Scientist: The target is phosphoglycerate mutase from Sebaldella, possibly just one domain of the protein, and the binder is a 76-residue minibinder.

Target sequence: MEKSECQNEPIFLYIVRHGKTVSNLEAKVHGWTDSPLSELGISQAKKVGEGIKDIVFNTAYSSDIKRAADTAGFILSANKNEKPVLQEVFGLREWNYGGYEGIDEVNMWVPLFEEKNMEFRLDRSNWEEFTALTTDREIADSIARNDPAKTAENYDDILKRAKEGVDFLIKDTAEKGGGNALVVSHGNIIPTILHLYIPDEYNGETVPNCSLTILKIENGKFSLEKVGDTSFIDN

Starting binder: MSRSNLKNPDFYYPALYYLLKAVEADPDSAEAESLLRALDELDDLDEDIVEQFADDPEFARRVLAVVAAYRARRAQ

Predicted starting complex, target first:
């Protein structure tokens, strides 16, 4: 039995949500429509990169949307170790919001709240009440149903590509000896991935821009080591 | 009554943007007042605004001026 082909090292996915974008600061929807990193977002990316500069990354992935790839670039640039080549993965893209892309987010949220007999509030004081009445599946499916352009993804569309993308990067990392993988992705897709792979451990915690989430894979078993950690970007 | 959720950065930054829009449209709007009340409940608000928008001091100044005016009205 040849042992050189059996790498059983645990895999650690260092999952980072891209830095703040201009659209994030202006409350505009951007899924597949790109928006540049803001000055704040660049600063966040450099800070998280500095915070994890000593981690040896065997592989690195981002979505193919520029804000995620750029964030990955800042993180890798700060790293003190030999750096893997960044691979762009379609399945790591944010949700596609279709005809809502580029407009004020209230236009997307208000109908969803009204479907639950709730008023959307700008201070989000009833946000937890809303989320207790719904699921990410219901939200994505309702967005797709409400989209007059009929180009938004429904939840099954999102799950299919997310699973394909994450299964690929896990397999690719295993073939390269396991260890630590950098994964830069987006605000709604990261929770989607966590629900898909570790539903019993993920409790719906928010995932702030440039927060760190660590997912461990060992012998086919997934565990959540850390979620939404902002300690590297908090001063 | 539910408390605001503006400690969440995904909601905090849009709230600042919507505040300036609301005040510009109507300085006495109930929506602006509600946002100001929620924002003023945050710890270290002024310091956070200055730090987070160091690269956009005009925006920071506009937000801080609106907050200061709100506080002055409450003190009466």
């Amino acid at each position: 039995m040849e042992k050189s082909e059996c790498q059983n090292e645990p895999i650690f996915l260092y999952i980072v949500r891209h830095g703040k974008t201009v659209s994030n600061l202006e409350a505009k929807v951007h899924g597949w429509t790109d928006s540049p990193l803001s000055e704040l977002g660049i600063s966040q990316a450099k800070k998280v990169g500095e915070g994890i500069k000593d981690i040896v990354f065997n592989t690195a992935y981002s979505s193919d949307i520029k804000r995620a790839a750029d964030t990955a670039g800042f993180i890798l640039s700060a790293n003190k170790n030999e750096k893997p080549v960044l691979q762009e993965v379609f399945g790591l893209r944010e949700w596609n919001y279709g005809g809502y892309e580029g407009i004020d987010e209230v236009n997307m949220w208000v109908p969803l709240f009204e479907e639950k007999n709730m008023e959307f509030r700008l201070d989000r004081s009833n946000w937890e009440e809303f989320t207790a009445l719904t699921t990410d599946r219901e939200i994505a499916d309702s967005i797709a149903r409400n989209d007059p352009a009929k180009t938004a993804e429904n939840y099954d569309d999102i799950l299919k590509r997310a699973k394909e993308g994450v299964d690929f990067l896990i397999k690719d990392t295993a073939e390269k000896g396991g260890g630590n993988a950098l994964v830069v992705s987006h605000g709604n897709i990261i929770p989607t991935i966590l629900h898909l792979y570790i539903p019993d451990e993920y409790n719906g915690e928010t995932v702030p821009n440039c927060s760190l989430t660590i997912l461990k894979i060992e012998n086919g078993k997934f565990s959540l080591e850390k979620v939404g950690d902002t300690s590297f970007i908090d001063n | 009554m539910s408390r605001s959720n503006l400690k969440n950065p995904d909601f905090y930054y849009p709230a600042l943007y919507y505040l300036l829009k609301a005040v510009e449209a109507d300085p006495d709007s109930a929506e602006a007042e509600s946002l100001l009340r929620a924002l003023d409940e945050l710890d270290d608000l002024d310091e956070d605004i200055v730090e987070q928008f160091a690269d956009d001091p005009e925006f920071a100044r506009r937000v801080l001026a609106v907050v200061a005016a709100y506080r002055a009205r409450r003190a009466q």

What is the site like?

Colleague: It is built from loops and helices, with many charged side chains. The target's Arg17 and Lys20 form a basic patch. The stretch from Leu25 to Ala27 meets the binder's first helix, with the target's Leu40, Asp104 and Val106 also in contact. A target loop carrying Leu122, Asp123 and Arg124, together with nearby Trp127, meets the binder's N-terminal loop and first two helices. All structures and effects here are predictions, with no binding measurements behind them.

Scientist: What does Glu51Leu do, in the binder's third helix?

Colleague: It is predicted to be tolerated, scoring about level with the starting design, which remains the incumbent. Glu51 hydrogen-bonds to the target's Asn235, whereas leucine finds no lasting partner. That bond, to the very end of the target chain, seems to contribute little.

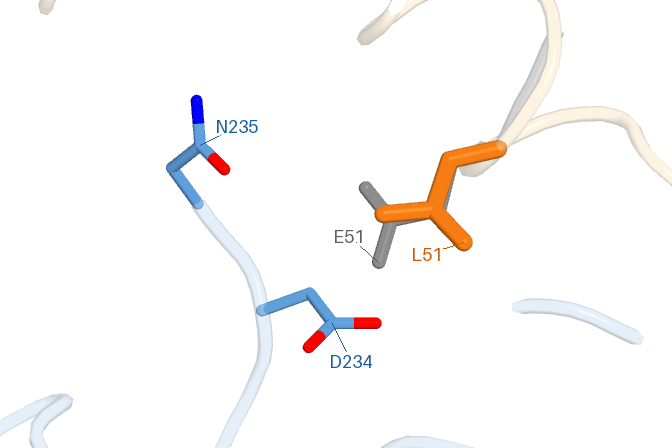
Glu51Leu near the target's Asp234 and Asn235, with the old side chain in gray, the new one in orange and target residues in blue. These views use one predicted model apiece and draw its polar contacts as dashes; the text goes by what most predictions agree on, which may be fewer bonds.

Scientist: And Gln52Asp, next door?

Colleague: The predicted effect is positive, and this mutant becomes the incumbent. Gln52 only grazes the target's Leu40, while the shorter aspartate rests against it. Elsewhere, the binder's Tyr18 gains packing and a hydrogen bond with the target's Asp104. The binder's Asn5 trades its backbone bond with Asp123 for a bond to the Arg124 backbone, and its Ser4 leaves Asp123. The benefit may come from this wider resettling, since aspartate is no obvious partner for leucine.

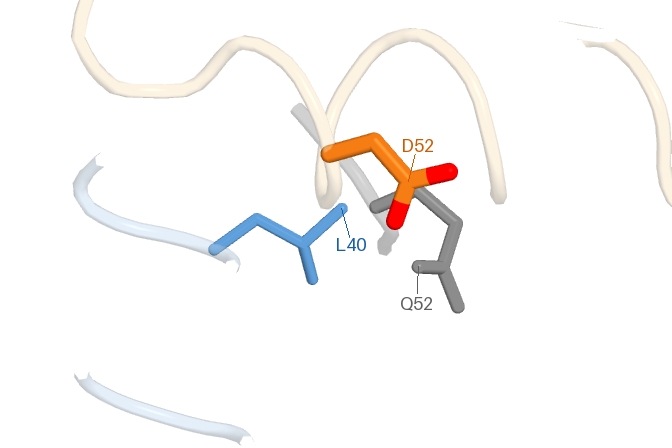
Gln52Asp beside the target's Leu40.

Scientist: How about Tyr17Ala in the first helix?

Colleague: That is expected to hurt. Alanine still touches the target's Glu26, but offers much less surface than the ring. The binder's Tyr18 switches its hydrogen bond from Asp104 to the Val106 backbone, the N-terminal loop returns to its earlier contacts, and the binder's Ser34 loses a bond to Asp123. The ring may help hold the helix in position.

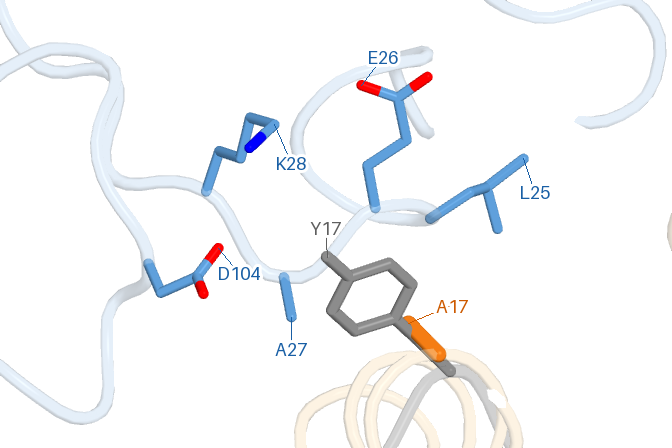
Tyr17Ala with the target's Leu25, Glu26, Ala27, Lys28 and Asp104.

Scientist: What happens with Asn5Pro in the N-terminal loop?

Colleague: The calculation favors it, so the incumbent now carries both Asp52 and Pro5. Asn5 lies against the target's Arg124 and hydrogen-bonds to that residue's backbone and to Glu128. Proline keeps only the packing, and the bond from the binder's Ser34 to Asp123 also goes. Proline restricts the backbone, so it may hold the loop in a suitable shape, which could outweigh exposed hydrogen bonds.

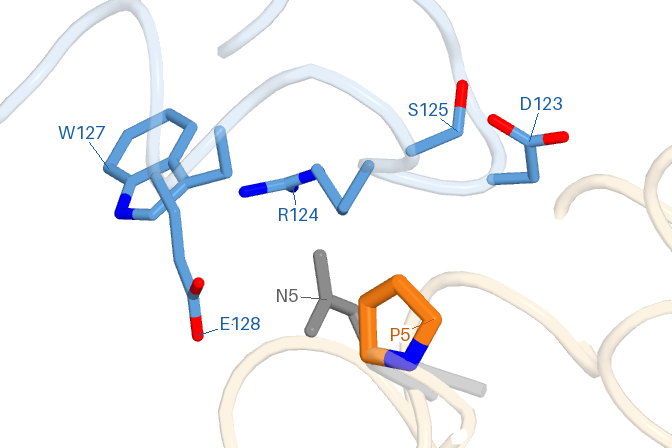
Asn5Pro beside the target's Asp123, Arg124, Ser125, Trp127 and Glu128.

Scientist: What about Leu35Asn in the second helix?

Colleague: It is predicted to be severely damaging. Leu35 sits against the target's Leu122 and Asp123, and with asparagine the binder has no reliable placement on the target. There are no new contacts to interpret, but a polar amide is presumably a poor substitute for leucine against leucine.

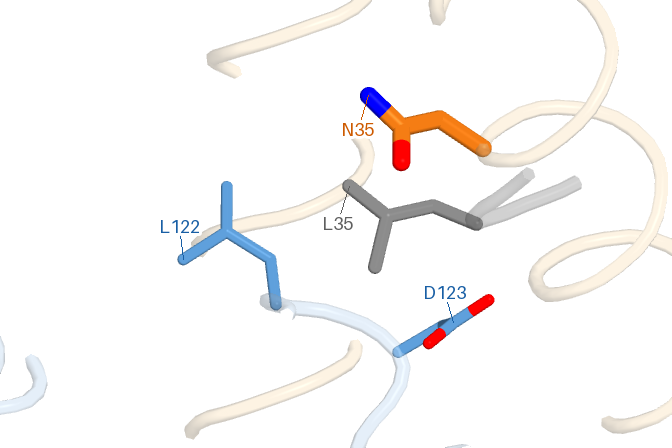
Leu35Asn overlaid on the incumbent's pose, with the target's Leu122 and Asp123.

Scientist: How does Asp10Gln fare, in the first helix?

Colleague: The predicted effect is strongly negative. Asp10 forms salt bridges with the target's Arg17 and Lys20, while neutral glutamine keeps no consistent contact. A new hydrogen bond from the binder's Tyr18 to Glu105 does not make up the difference. The basic patch appears to need a negative charge opposite it.

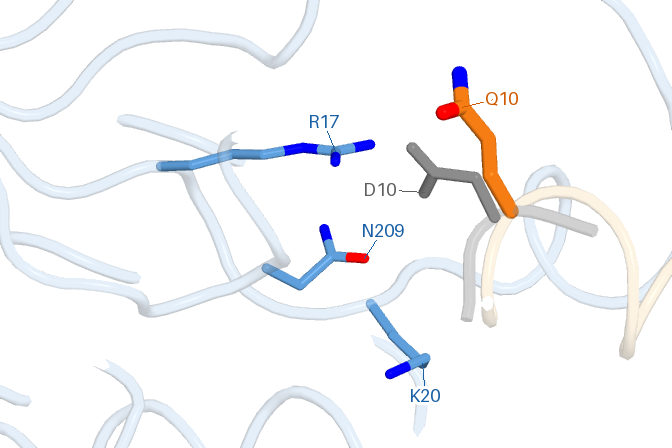
Asp10Gln with the target's Arg17, Lys20 and Asn209.

Scientist: Back in the loop, what does Pro5Asp give?

Colleague: A mutant far inferior by the score. Proline leans on the target's Arg124, but with aspartate the model cannot settle on a complex. A nearby arginine does not guarantee a salt bridge. Aspartate gives up proline's rigidity and, unlike the earlier asparagine, brings negative charge near the target's Asp123 and Glu128, which may explain the size of the drop.

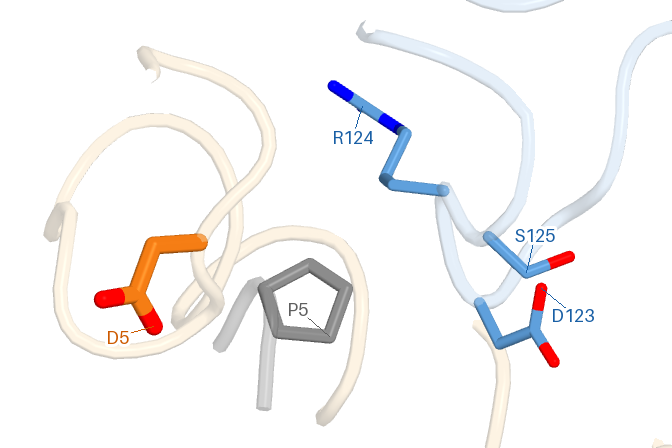
Pro5Asp beside the target's Asp123, Arg124 and Ser125.

Scientist: And Glu31Arg in the second helix?

Colleague: The calculation disfavors it. Glu31 just brushes the target's Leu122, and arginine makes fuller contact there, but the binder's Tyr18 stops packing against Asp104. The contacts do not clearly explain the result, though they show that a local gain can come with a loss elsewhere.

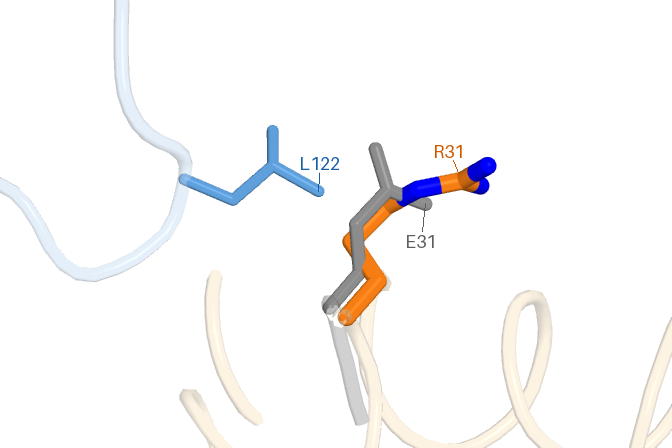
Glu31Arg next to the target's Leu122.

Scientist: What is the prediction for Leu35Lys?

Colleague: It is expected to hurt badly. Leucine's fit against the target's Leu122 and Asp123 gives way to an uncertain binding position. Lysine could in principle pair with Asp123, but its flexible, charged chain apparently cannot replace a branched hydrophobic one.

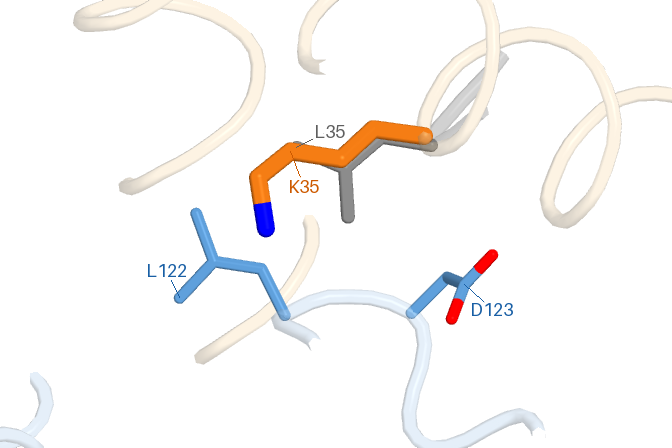
Leu35Lys superimposed on the incumbent's pose, with the target's Leu122 and Asp123.

Scientist: What does Phe11Asn do in the first helix?

Colleague: It is strongly disfavored by the calculation. The phenyl ring lies against the target's Arg124 and Trp127. Asparagine touches and hydrogen-bonds to Arg124, but loses Trp127. The binder's Ser34 and Asp55 gain hydrogen bonds to Asp123 and Glu39, respectively, while its Tyr18 lets go of Asp104. The added polar bonds seem a poor exchange for aromatic packing.

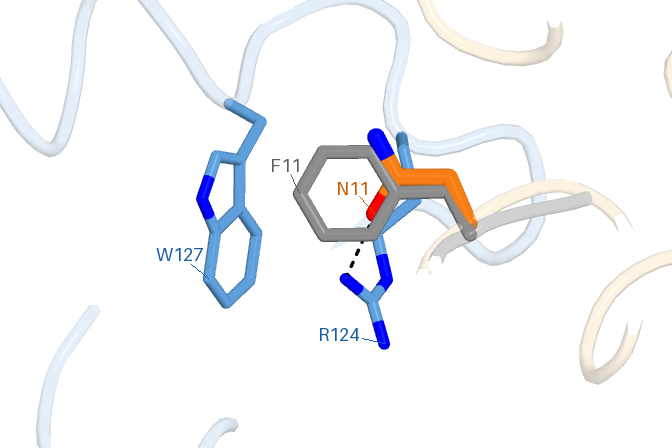
Phe11Asn with the target's Arg124 and Trp127.

Scientist: How about Leu6Lys in the N-terminal loop?

Colleague: The predicted effect is sharply negative. Leu6 packs against the target's Asp123, and the lysine mutant has no dependable docked arrangement. Opposite charges look attractive on paper, but leucine's nonpolar shape may be what counts here, and the target's Arg124 could repel lysine.

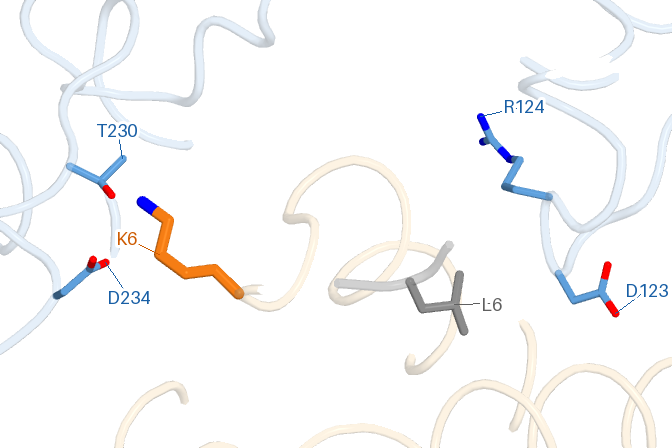
Leu6Lys overlaid on the incumbent's pose, with the target's Asp123, Arg124, Thr230 and Asp234.

Scientist: And Pro14Glu, within the first helix?

Colleague: That mutant scores as much inferior to the incumbent. Like proline, glutamate touches the target's Ala27, and it adds a salt bridge to Arg124. However, it also approaches the like-charged Glu105, and the binder's Tyr18 loses both its packing and its bond with Asp104. Repulsion and a longer side chain probably cost more than the salt bridge returns.

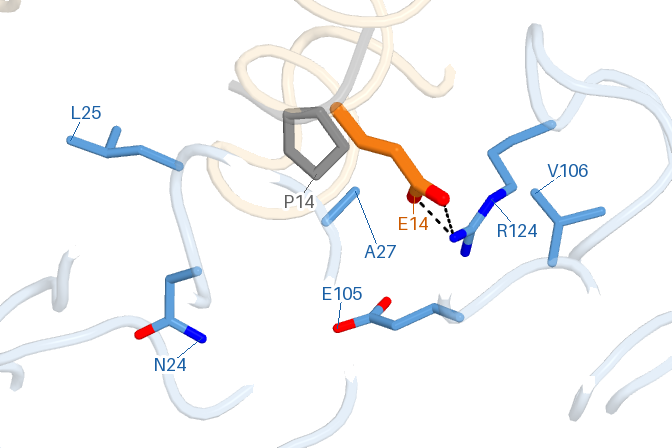
Pro14Glu among the target's Asn24, Leu25, Ala27, Glu105, Val106 and Arg124.

Scientist: What comes of Leu6Phe?

Colleague: It is predicted to be very damaging. Where leucine rests on the target's Asp123, phenylalanine leaves the binder's placement unresolved. Taken with the lysine mutant, this suggests that size and shape matter at this position, and that hydrophobicity alone is insufficient.

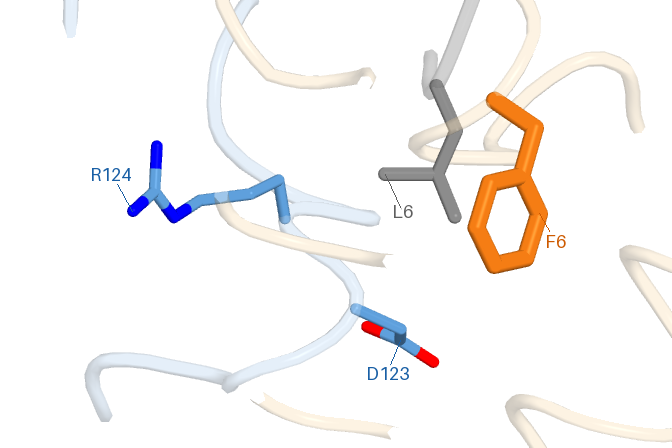
Leu6Phe beside the target's Asp123 and Arg124.

Scientist: What about Phe11Ala?

Colleague: The calculation disfavors it heavily. Alanine retains contact with the target's Arg124 but cannot reach Trp127, and a regained bond from the binder's Ser34 to Asp123 does not compensate. Here the binder's Tyr18 keeps its contacts, so the loss shared with the asparagine mutant, the ring against Trp127, is the likeliest cause.

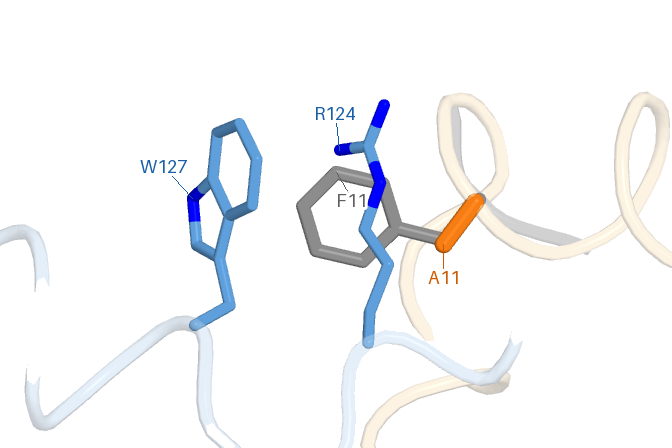
Phe11Ala with the target's Arg124 and Trp127.

Scientist: How does Pro9Tyr do, at the start of the first helix?

Colleague: It is expected to hurt a great deal. The backbone of Pro9 hydrogen-bonds to the target's Lys20, and the tyrosine mutant yields no trustworthy complex. Tyrosine could offer the same backbone oxygen, so the trouble may be its bulk, or the loss of proline's geometry just before the binder's Asp10.

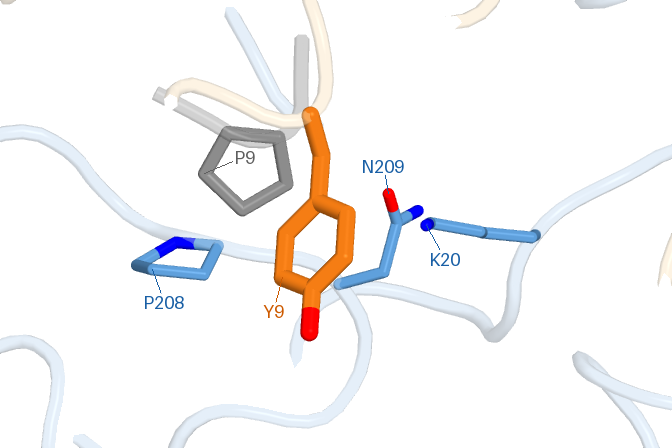
Pro9Tyr near the target's Lys20, Pro208 and Asn209.

Scientist: And Ser34His in the second helix?

Colleague: The predicted effect is negative. Serine and histidine both make only glancing contact with the target's Asp123, so the larger ring adds nothing evident. The contacts leave the decline unexplained.

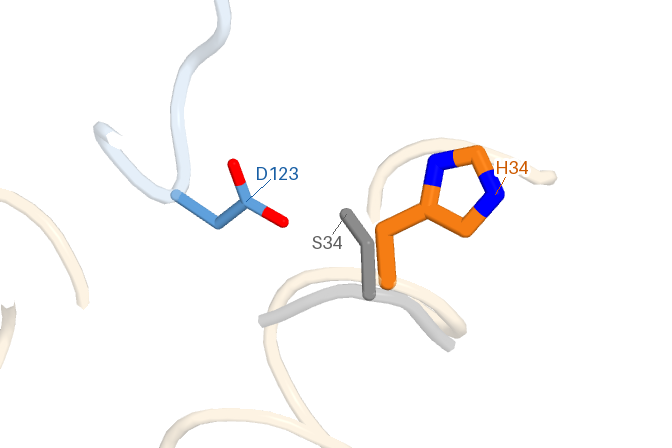
Ser34His beside the target's Asp123.

Scientist: What does Leu35His give?

Colleague: By the score it is far inferior. Leucine's packing on the target's Leu122 and Asp123 is replaced by no convincing pose. Asparagine, lysine and histidine differ in shape but are all polar, which points to a need for nonpolar packing here.

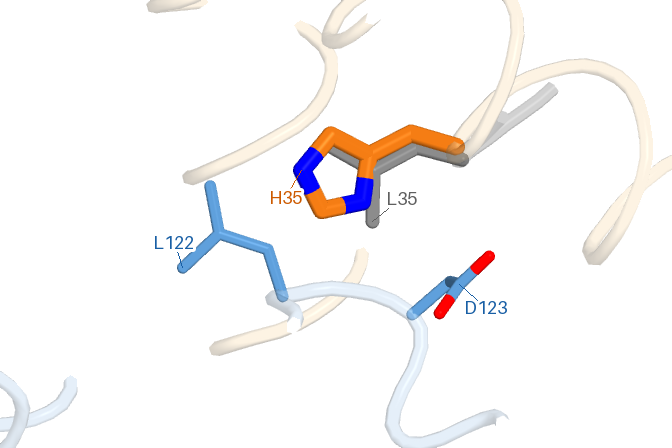
Leu35His laid over the incumbent's pose, with the target's Leu122 and Asp123.

Scientist: Which design comes out best overall?

Colleague: The one carrying Gln52Asp and Asn5Pro. It is far superior to the starting design by the score, and its interface is predicted with confidence.

Final binder: MSRSPLKNPDFYYPALYYLLKAVEADPDSAEAESLLRALDELDDLDEDIVEDFADDPEFARRVLAVVAAYRARRAQ

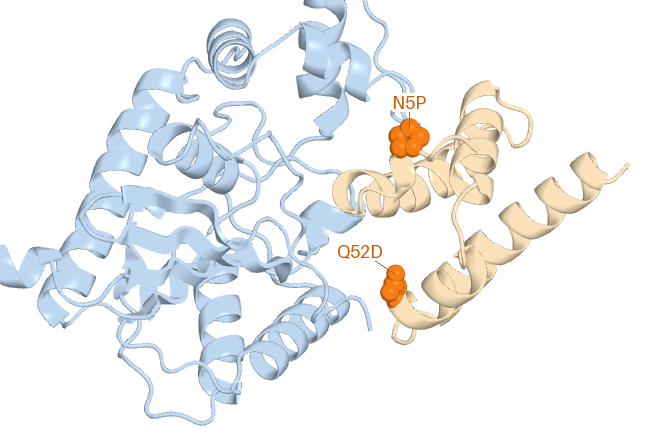
The final complex, with the target in pale blue, the binder in pale orange and side chains that differ from the start as orange spheres.

Scientist: So what does this target want from a binder?

Colleague: The predictions favor an acidic residue at binder position 10, facing the target's Arg17 and Lys20, and an aromatic ring at 11, against Arg124 and Trp127. They favor leucine at binder positions 6 and 35, against Asp123 and the Leu122–Asp123 pair, and proline at 5, 9 and 14. The binder's Tyr17 is preferred to alanine over Glu26. Its Tyr13 and Tyr18 also pack broadly on the target, though neither is tested by replacement. Aspartate is favored over glutamine at 52, despite having no steady contact in the final complex, and position 51 accepts leucine.

The calculations argue against polar replacements for the binder's Leu35, lysine or phenylalanine at 6, and a bulky ring at 9. They also disfavor shrinking Phe11, neutralizing Asp10, putting acids at 5 or 14, and placing arginine at 31 or histidine at 34. At this site, an extra hydrogen bond or salt bridge is not expected to repay the loss of well-fitted packing.